# Shaping a nanobody against ribosomal protein bL20

A glutamate projects from a loop of the target, large ribosomal subunit protein bL20 of *Ralstonia pickettii*, into the nanobody's framework. Beside it, two helices offer a hydrophobic surface edged with charges.

Target sequence: MPRVKRGVTARARHKKVISAAKGFRGRRNNVYRIAKQAVMRAGQYAYRDRRNKKRVFRALWIARINAGAREHGLTYSKFMNGLKKASIELDRKVLSDMAIHDKVAFAAIVNQVKANVA

Starting nanobody: QVQLQESGGGLVQPGGSLRLSCAASGFTSDYYVEYWVRQAPEKGLEWVSTITSSGGRTYYKDSVKGRFTVSRDNAKNTLYLQMNSLKPEDAAQYYCARLDYPYYGVPSKLYRGQGTQVTVSS

Here is the predicted structure of the unmutated complex.
């Protein structure tokens, strides 16, 4: 019977929505609609939190690259500009990991960058 | 004379696999950073994957992680990119690049091959 399929899907969706809206008050005939609105607002905040975490990770990568570049006499801005001029397409995540964990490889990249900045 | 020569490109269906090779010749340094970049039509170069000689480390762009594997056969001086579960967005000209560096004081130098075409279509 289609009722079993419809009941399972609808019940699971309602339970999920109501559970996510924990702590909200509502009249019995409006509980689903109020819970749905609260879940939609929570979803917007979760989206912002994911964007904020991405910004924090990028800031960490930049700080690590800057520290590594300064060990070789370059600021972060000069290092990144030199990467562009040298046509080195490595991203910040990779560069930050090299700066910490593969200092020889990072030094080689900085050496190439210095040749293009000077 | 140093040279990087890519091969292994071709036409493959979505979900298929290809292995790209980049034969390096004429290089005498044991110290390098080798990587793959790709360029789709009318787009800029996009980094894909990296392997380093000094740390043995591999790196991947997030969109290919788990599907692509970069490796190297040191006896053949050849860089590989094993590409599995290929998607239409992976279609591009693939270039290998090598940052060759001496252990002491000599400036590093960047080399890039001519590329090999990867086409993904049903």
């Amino acid at each position: 019977m289609p009722r079993v399929k419809r009941g399972v899907t609808a019940r699971a969706r309602h339970k999920k929505v109501i559970s996510a809206a924990k702590g909200f008050r509502g009249r019995r005939n409006n509980v689903y609609r109020i819970a749905k609105q609260a879940v939609m607002r929570a979803g917007q905040y979760a989206y912002r939190d994911r964007r904020n975490k991405k910004r924090v990770f990028r800031a960490l990568w930049i700080a690590r690259i800057n520290a590594g570049a300064r060990e070789h006499g370059l600021t972060y801005s000069k290092f990144m500009n030199g990467l562009k001029k040298a046509s080195i397409e490595l991203d910040r995540k990779v560069l930050s990991d090299m700066a910490i964990h593969d200092k020889v490889a990072f030094a080689a990249i900085v050496n190439q960058v210095k040749a293009n900045v000077a | 004379q140093v040279q990087l020569q890519e091969s292994g490109g071709g036409l493959v269906q979505p979900g298929g696999s290809l292995r790209l090779s980049c034969a390096a010749s004429g290089f005498t340094s044991d110290y390098y950073v080798e990587y793959w970049v790709r360029q789709a039509p009318e787009k800029g170069l996009e980094w894909v994957s990296t392997i380093t000689s000094s740390g043995g480390r591999t790196y991947y762009k997030d969109s290919v992680k788990g599907r692509f594997t970069v490796s190297r056969d040191n006896a053949k001086n050849t860089l590989y990119l094993q590409m599995n579960s290929l998607k239409p967005e992976d279609a591009a000209q693939y270039y290998c690049a090598r940052l060759d560096y001496p252990y002491y004081g000599v400036p590093s130098k960047l080399y890039r091959g001519q590329g090999t075409q990867v086409t993904v279509s049903s």

Every structure and outcome here comes from computational prediction of the interface, not from measurement. Numbering is sequential along each chain, without an antibody scheme.

That glutamate, target E89, initially forms a salt bridge with binder R112, hydrogen-bonds to binder Y35 and rests against framework V37, L45 and W47. Each round makes substitutions in the best design so far and is judged against it.

## The CDR loops along the target helices

In round 1, S108→P/K109→R gives a binder predicted to be about equally effective. Proline in CDR3 gives up serine's hydrogen bonds to target A108 and N111 but lies against both, so packing may compensate. Either side chain at 109 only grazes target Q112.

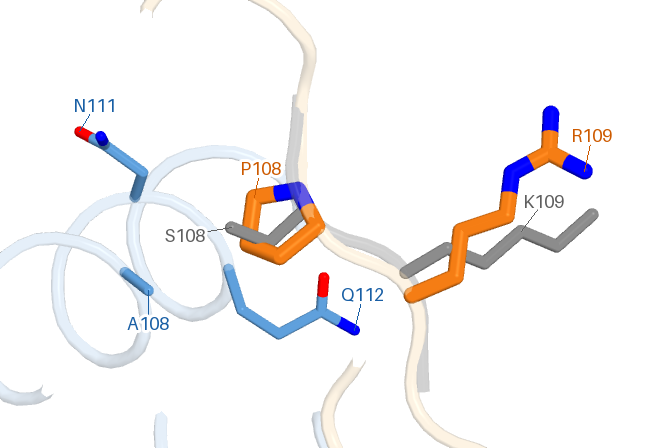
S108→P/K109→R near target A108, N111 and Q112, with old side chains gray, new ones orange and target residues blue. Dashes in these pictures mark polar contacts in a single prediction; the discussion ignores those that don't recur across predictions.

Given Y35→I/R57→Y/L99→I in round 2, the binder is expected to bind far worse. The substitutions remove the hydroxyl that bonds to target E89 and the charge that pairs with D97, and reshape a contact with A108, I109 and Q112. No reliable pose emerges, and the blame cannot be divided.

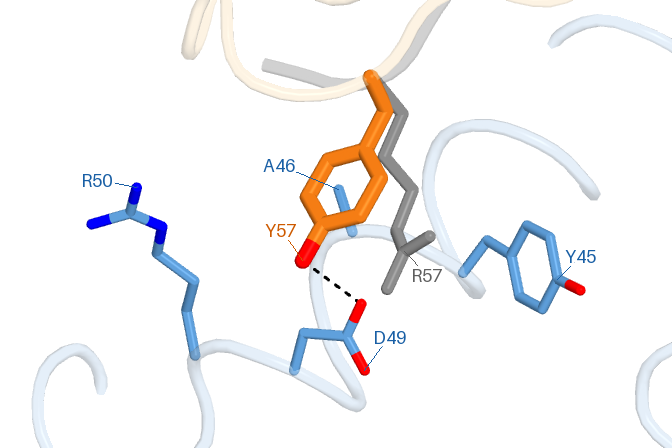
R57→Y, with the old binder overlaid on the new pose near target Y45, A46, D49 and R50.

Round 3, D30→E/G56→N/V106→Y/S108→P, is predicted to reduce affinity sharply. Of the replaced residues, only S108 has substantial contacts, with target A108, N111 and Q112. Proline there is tolerated in round 1, and the uncertain pose leaves the loss unexplained.

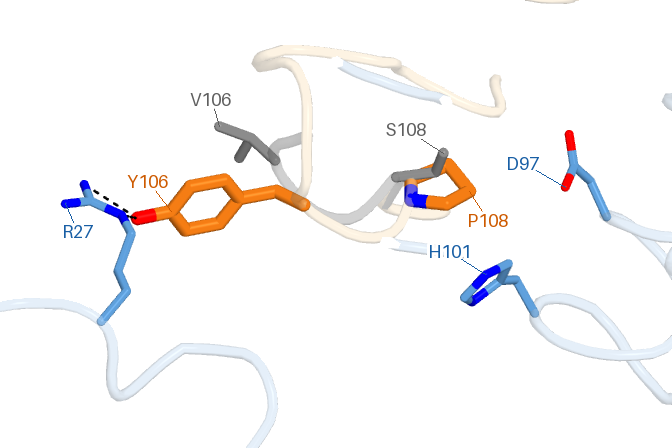
S108→P/V106→Y, with the old binder overlaid on the new pose near target R27, D97 and H101.

The V33→I/G56→N/T58→I/V106→Y variant of round 4 roughly keeps its predicted affinity. In CDR1, the larger isoleucine reaches beyond target A105 to M98 and I109, while binder Y106 bonds through its backbone to target N111. Lost polar contacts with target D102 and K93 may offset these gains.

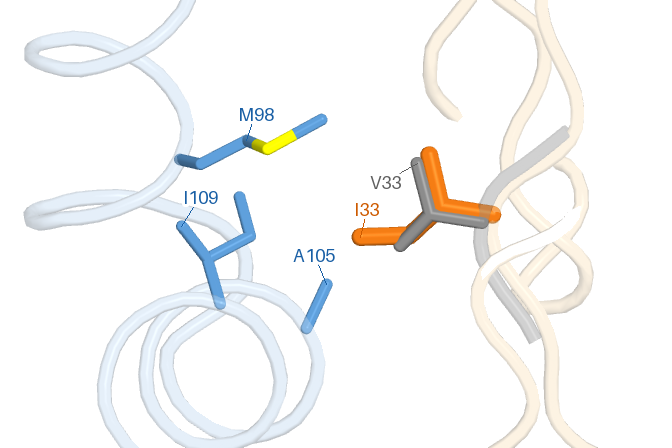
V33→I beside target M98, A105 and I109.

In round 5, G56→N/T58→I/Y103→E/V106→Y is modelled as a much weaker binder. The original residues make almost no contact, with only V106 brushing target N111. The variant cannot be placed confidently, so contacts offer no explanation.

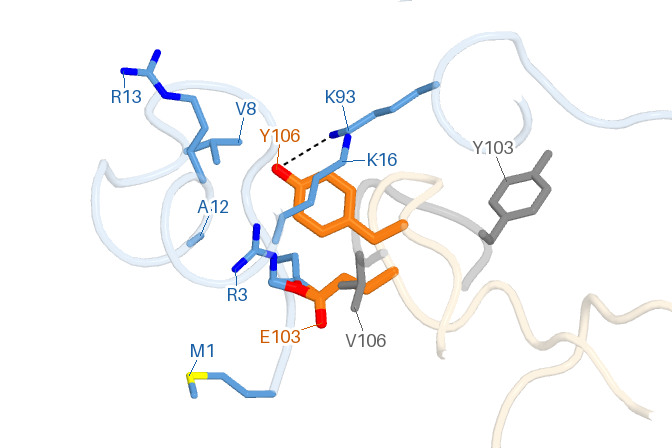
V106→Y/Y103→E, with the old binder overlaid on the new pose near target residues including R3, R13 and K16.

With V33→T/S54→R/G55→R/P107→D in round 6, the nanobody is expected to bind much as before. CDR2 positions 54 and 55 lose their hydrogen bonds to target D102. However, binder R55 bonds to the backbone of target H101, and binder K61 pairs with target D91, plausibly an even trade.

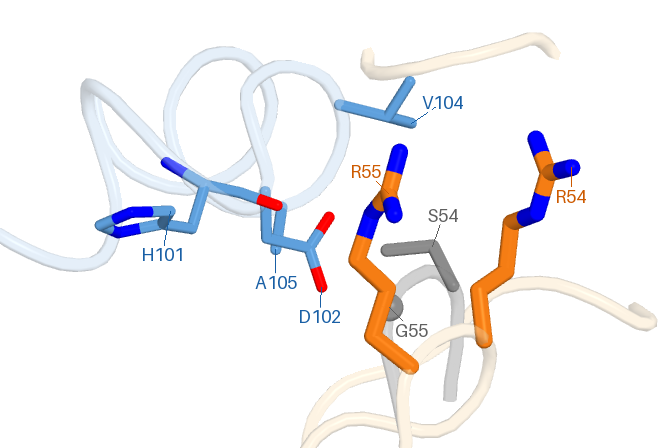
G55→R/S54→R near target H101, D102, V104 and A105.

Round 7, T58→I/S108→P, is predicted to reduce affinity. Position 58 has no steady contact either way, and proline again sacrifices serine's hydrogen bonds. Since round 1 tolerates that sacrifice, contacts lost elsewhere, with target E89, L90 and K93, may contribute. The starting nanobody remains the best design so far.

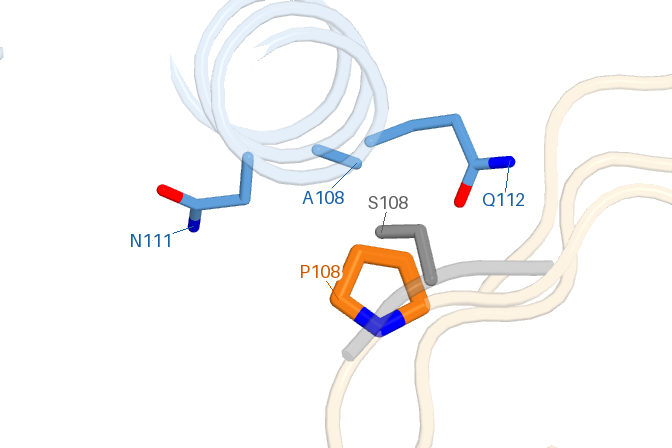
S108→P beside target A108, N111 and Q112.

The V33→I/V106→Y/P107→N/S108→P variant of round 8 gains predicted affinity. Binder I33 spans target M98, A105 and I109, binder P108 rests on target A108, N111 and Q112, and the backbone of binder G105 now bonds to target N111. Broader hydrophobic packing and a resettled CDR3 may act together. All four substitutions are carried forward.

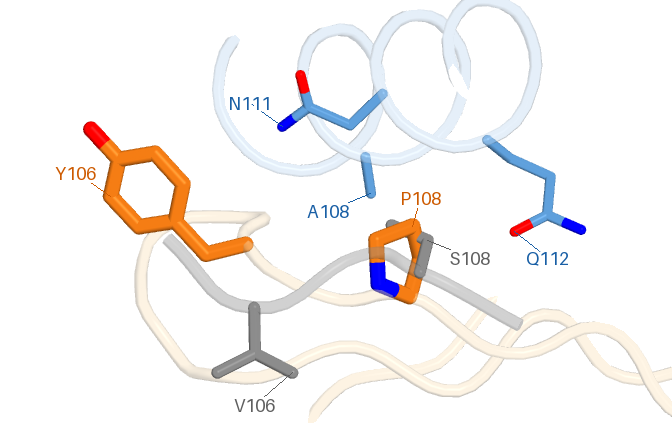
S108→P/V106→Y near target A108, N111 and Q112.

## The hydrophobic face and its polar edge

In round 9, T50→F/L99→N/Y101→M/G105→I gives a far weaker predicted binder, with no dependable pose. Beforehand, binder L99 and Y101 together cover target V104, A105, A108, I109 and Q112. Polar asparagine and the loss of an aromatic ring probably suit this largely nonpolar patch poorly, though added bulk at 50 and 105 could also interfere.

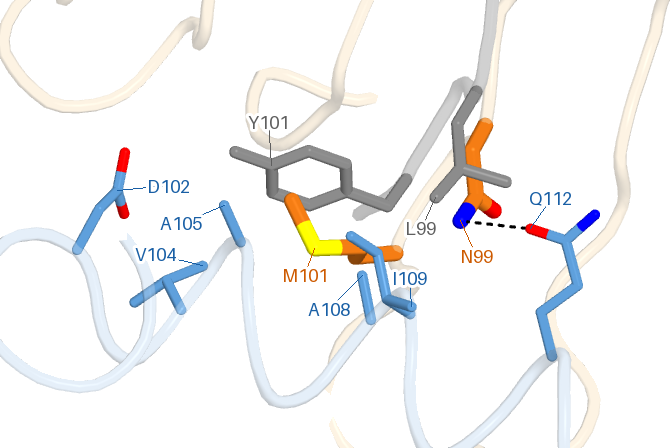
Y101→M/L99→N near target D102, V104, A105, A108, I109 and Q112.

Given Y35→W/T50→L/R57→S/Y104→L in round 10, the binder is predicted to bind worse. Position 35 shifts from target L90 to I88, while the new leucines meet target L90 and V104. Short, neutral serine loses arginine's salt bridge to target D97, and framework packing around target E89 thins. These losses may outweigh the new contacts.

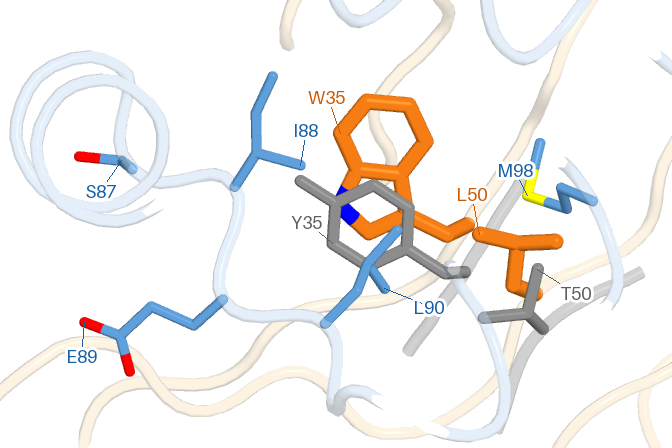
Y35→W/T50→L near target S87, I88, E89, L90 and M98.

Round 11, Y59→W/Y104→L, is predicted to reduce affinity greatly. Binder Y59 in CDR2 lies against target V94 and hydrogen-bonds to D97, whereas binder Y104 hardly reaches the target. Tryptophan may be too bulky at 59, but the pose is unreliable and neither substitution is tested alone.

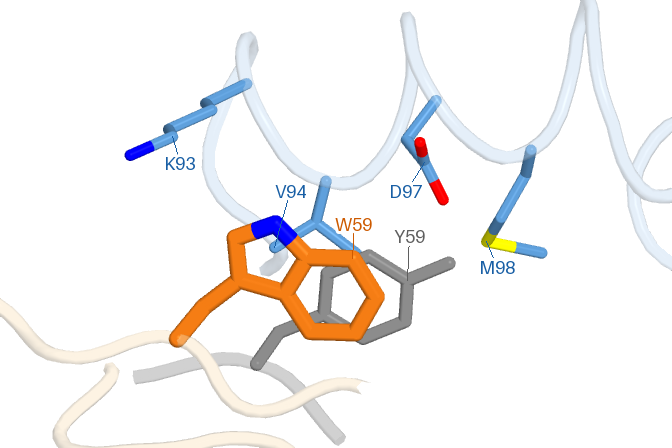
Y59→W near target K93, V94, D97 and M98.

The I33→V/P108→S variant of round 12 approximately keeps its computed affinity and is not adopted. Valine retains only target M98, while serine bonds to the backbone of target A108 and Q112. Undoing both substitutions costs little, suggesting that Y106 and N107 in the binder matter to round 8's gain despite their scant contacts.

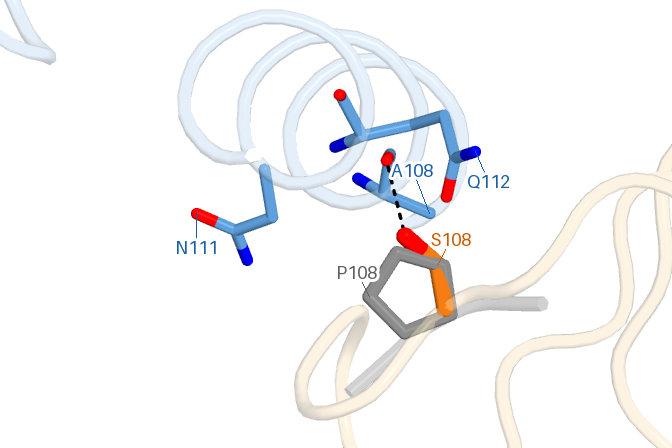
P108→S beside target A108, N111 and Q112.

In round 13, Y59→H/P108→M is modelled as a weaker binder. Histidine keeps tyrosine's contacts with target V94 and D97, and methionine meets target A108, I109 and Q112. Elsewhere, binder I33 loses target I109 and binder W47 loses target L90, so the cost may lie in a shifted fit.

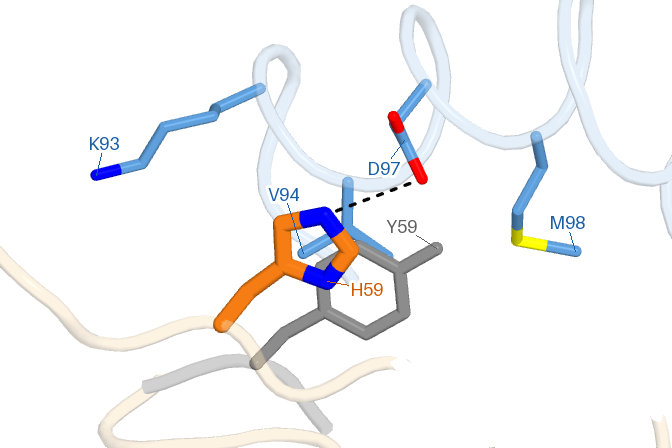
Y59→H near target K93, V94, D97 and M98.

## CDR positions in and around the contact surface

With P102→N/Y103→E/K109→R in round 14, the nanobody is predicted to bind better. None of the new CDR3 residues touches the target steadily, and binder P108 even loses its contact with target A108. The contacts do not explain the gain, although a change in loop shape is possible. All three substitutions are kept.

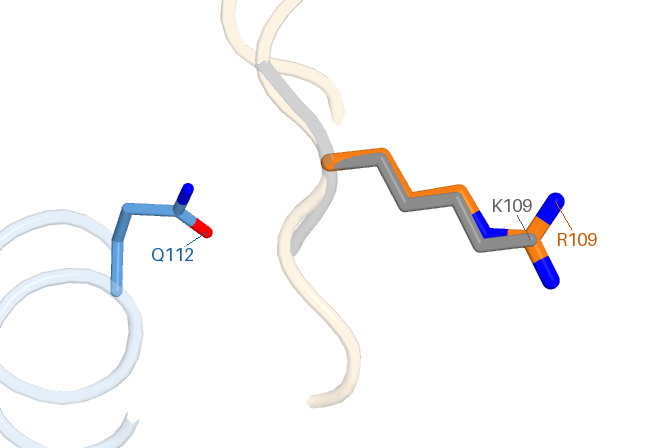
K109→R near target Q112.

Round 15, I33→F/Y59→I, is predicted to reduce affinity severely, and yields no trustworthy pose. Neither original residue shows a steady contact in this comparison, although earlier models place them on the target helices. Phenylalanine might crowd that surface, and isoleucine cannot supply a side-chain hydrogen bond to target D97, but both explanations are tentative.

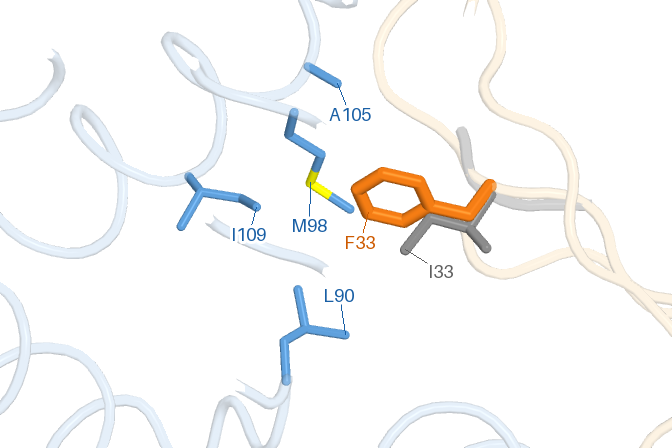
I33→F, with the old binder overlaid on the new pose near target L90, M98, A105 and I109.

The T28→L/T58→I variant of round 16 gains predicted affinity and is adopted. These positions, in CDR1 and CDR2, have no steady target contact before or after, so any effect is presumably indirect. T58→I also appears in neutral and losing variants, a reminder that outcomes belong to whole combinations.

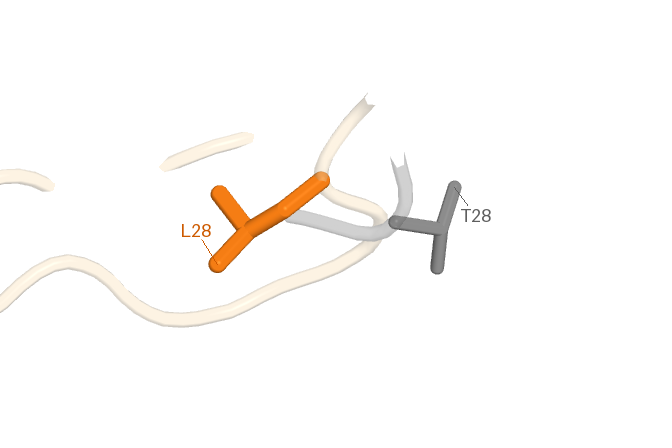
T28→L, with no target residue close enough to draw.

## What this target wants from a binder

The best design overall carries T28→L/V33→I/T58→I/P102→N/Y103→E/V106→Y/P107→N/S108→P/K109→R. It is predicted to bind far better than the start, with moderate confidence in its modelled interface.

Final nanobody: QVQLQESGGGLVQPGGSLRLSCAASGFLSDYYIEYWVRQAPEKGLEWVSTITSSGGRIYYKDSVKGRFTVSRDNAKNTLYLQMNSLKPEDAAQYYCARLDYNEYGYNPRLYRGQGTQVTVSS

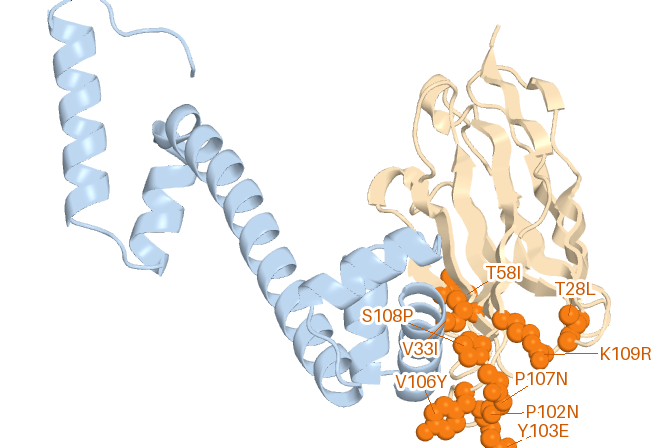
The final complex, with the target pale blue, the binder pale orange and side chains that differ from the start as orange spheres.

The predictions favor keeping target E89 surrounded by binder V37, L45 and W47 and paired with a positive R112, with binder Y35 on neighboring target L90. In CDR2, they favor arginine at 57 and tyrosine at 59, both engaging target D97. The hydrophobic face, target M98, V104, A105, A108 and I109, suits a modest branched side chain at binder position 33, leucine at 99 and tyrosine at 101. Near target N111 and Q112, binder position 108 accepts proline or serine, depending on its context.

The predictions disfavor combinations that remove the charge at binder position 57, replace Y35, Y59 or L99, or put large aromatics at 33 or 50, although none of these changes is tested alone. They favor preserving that core while varying the surrounding loop positions, where gains can appear without new contacts.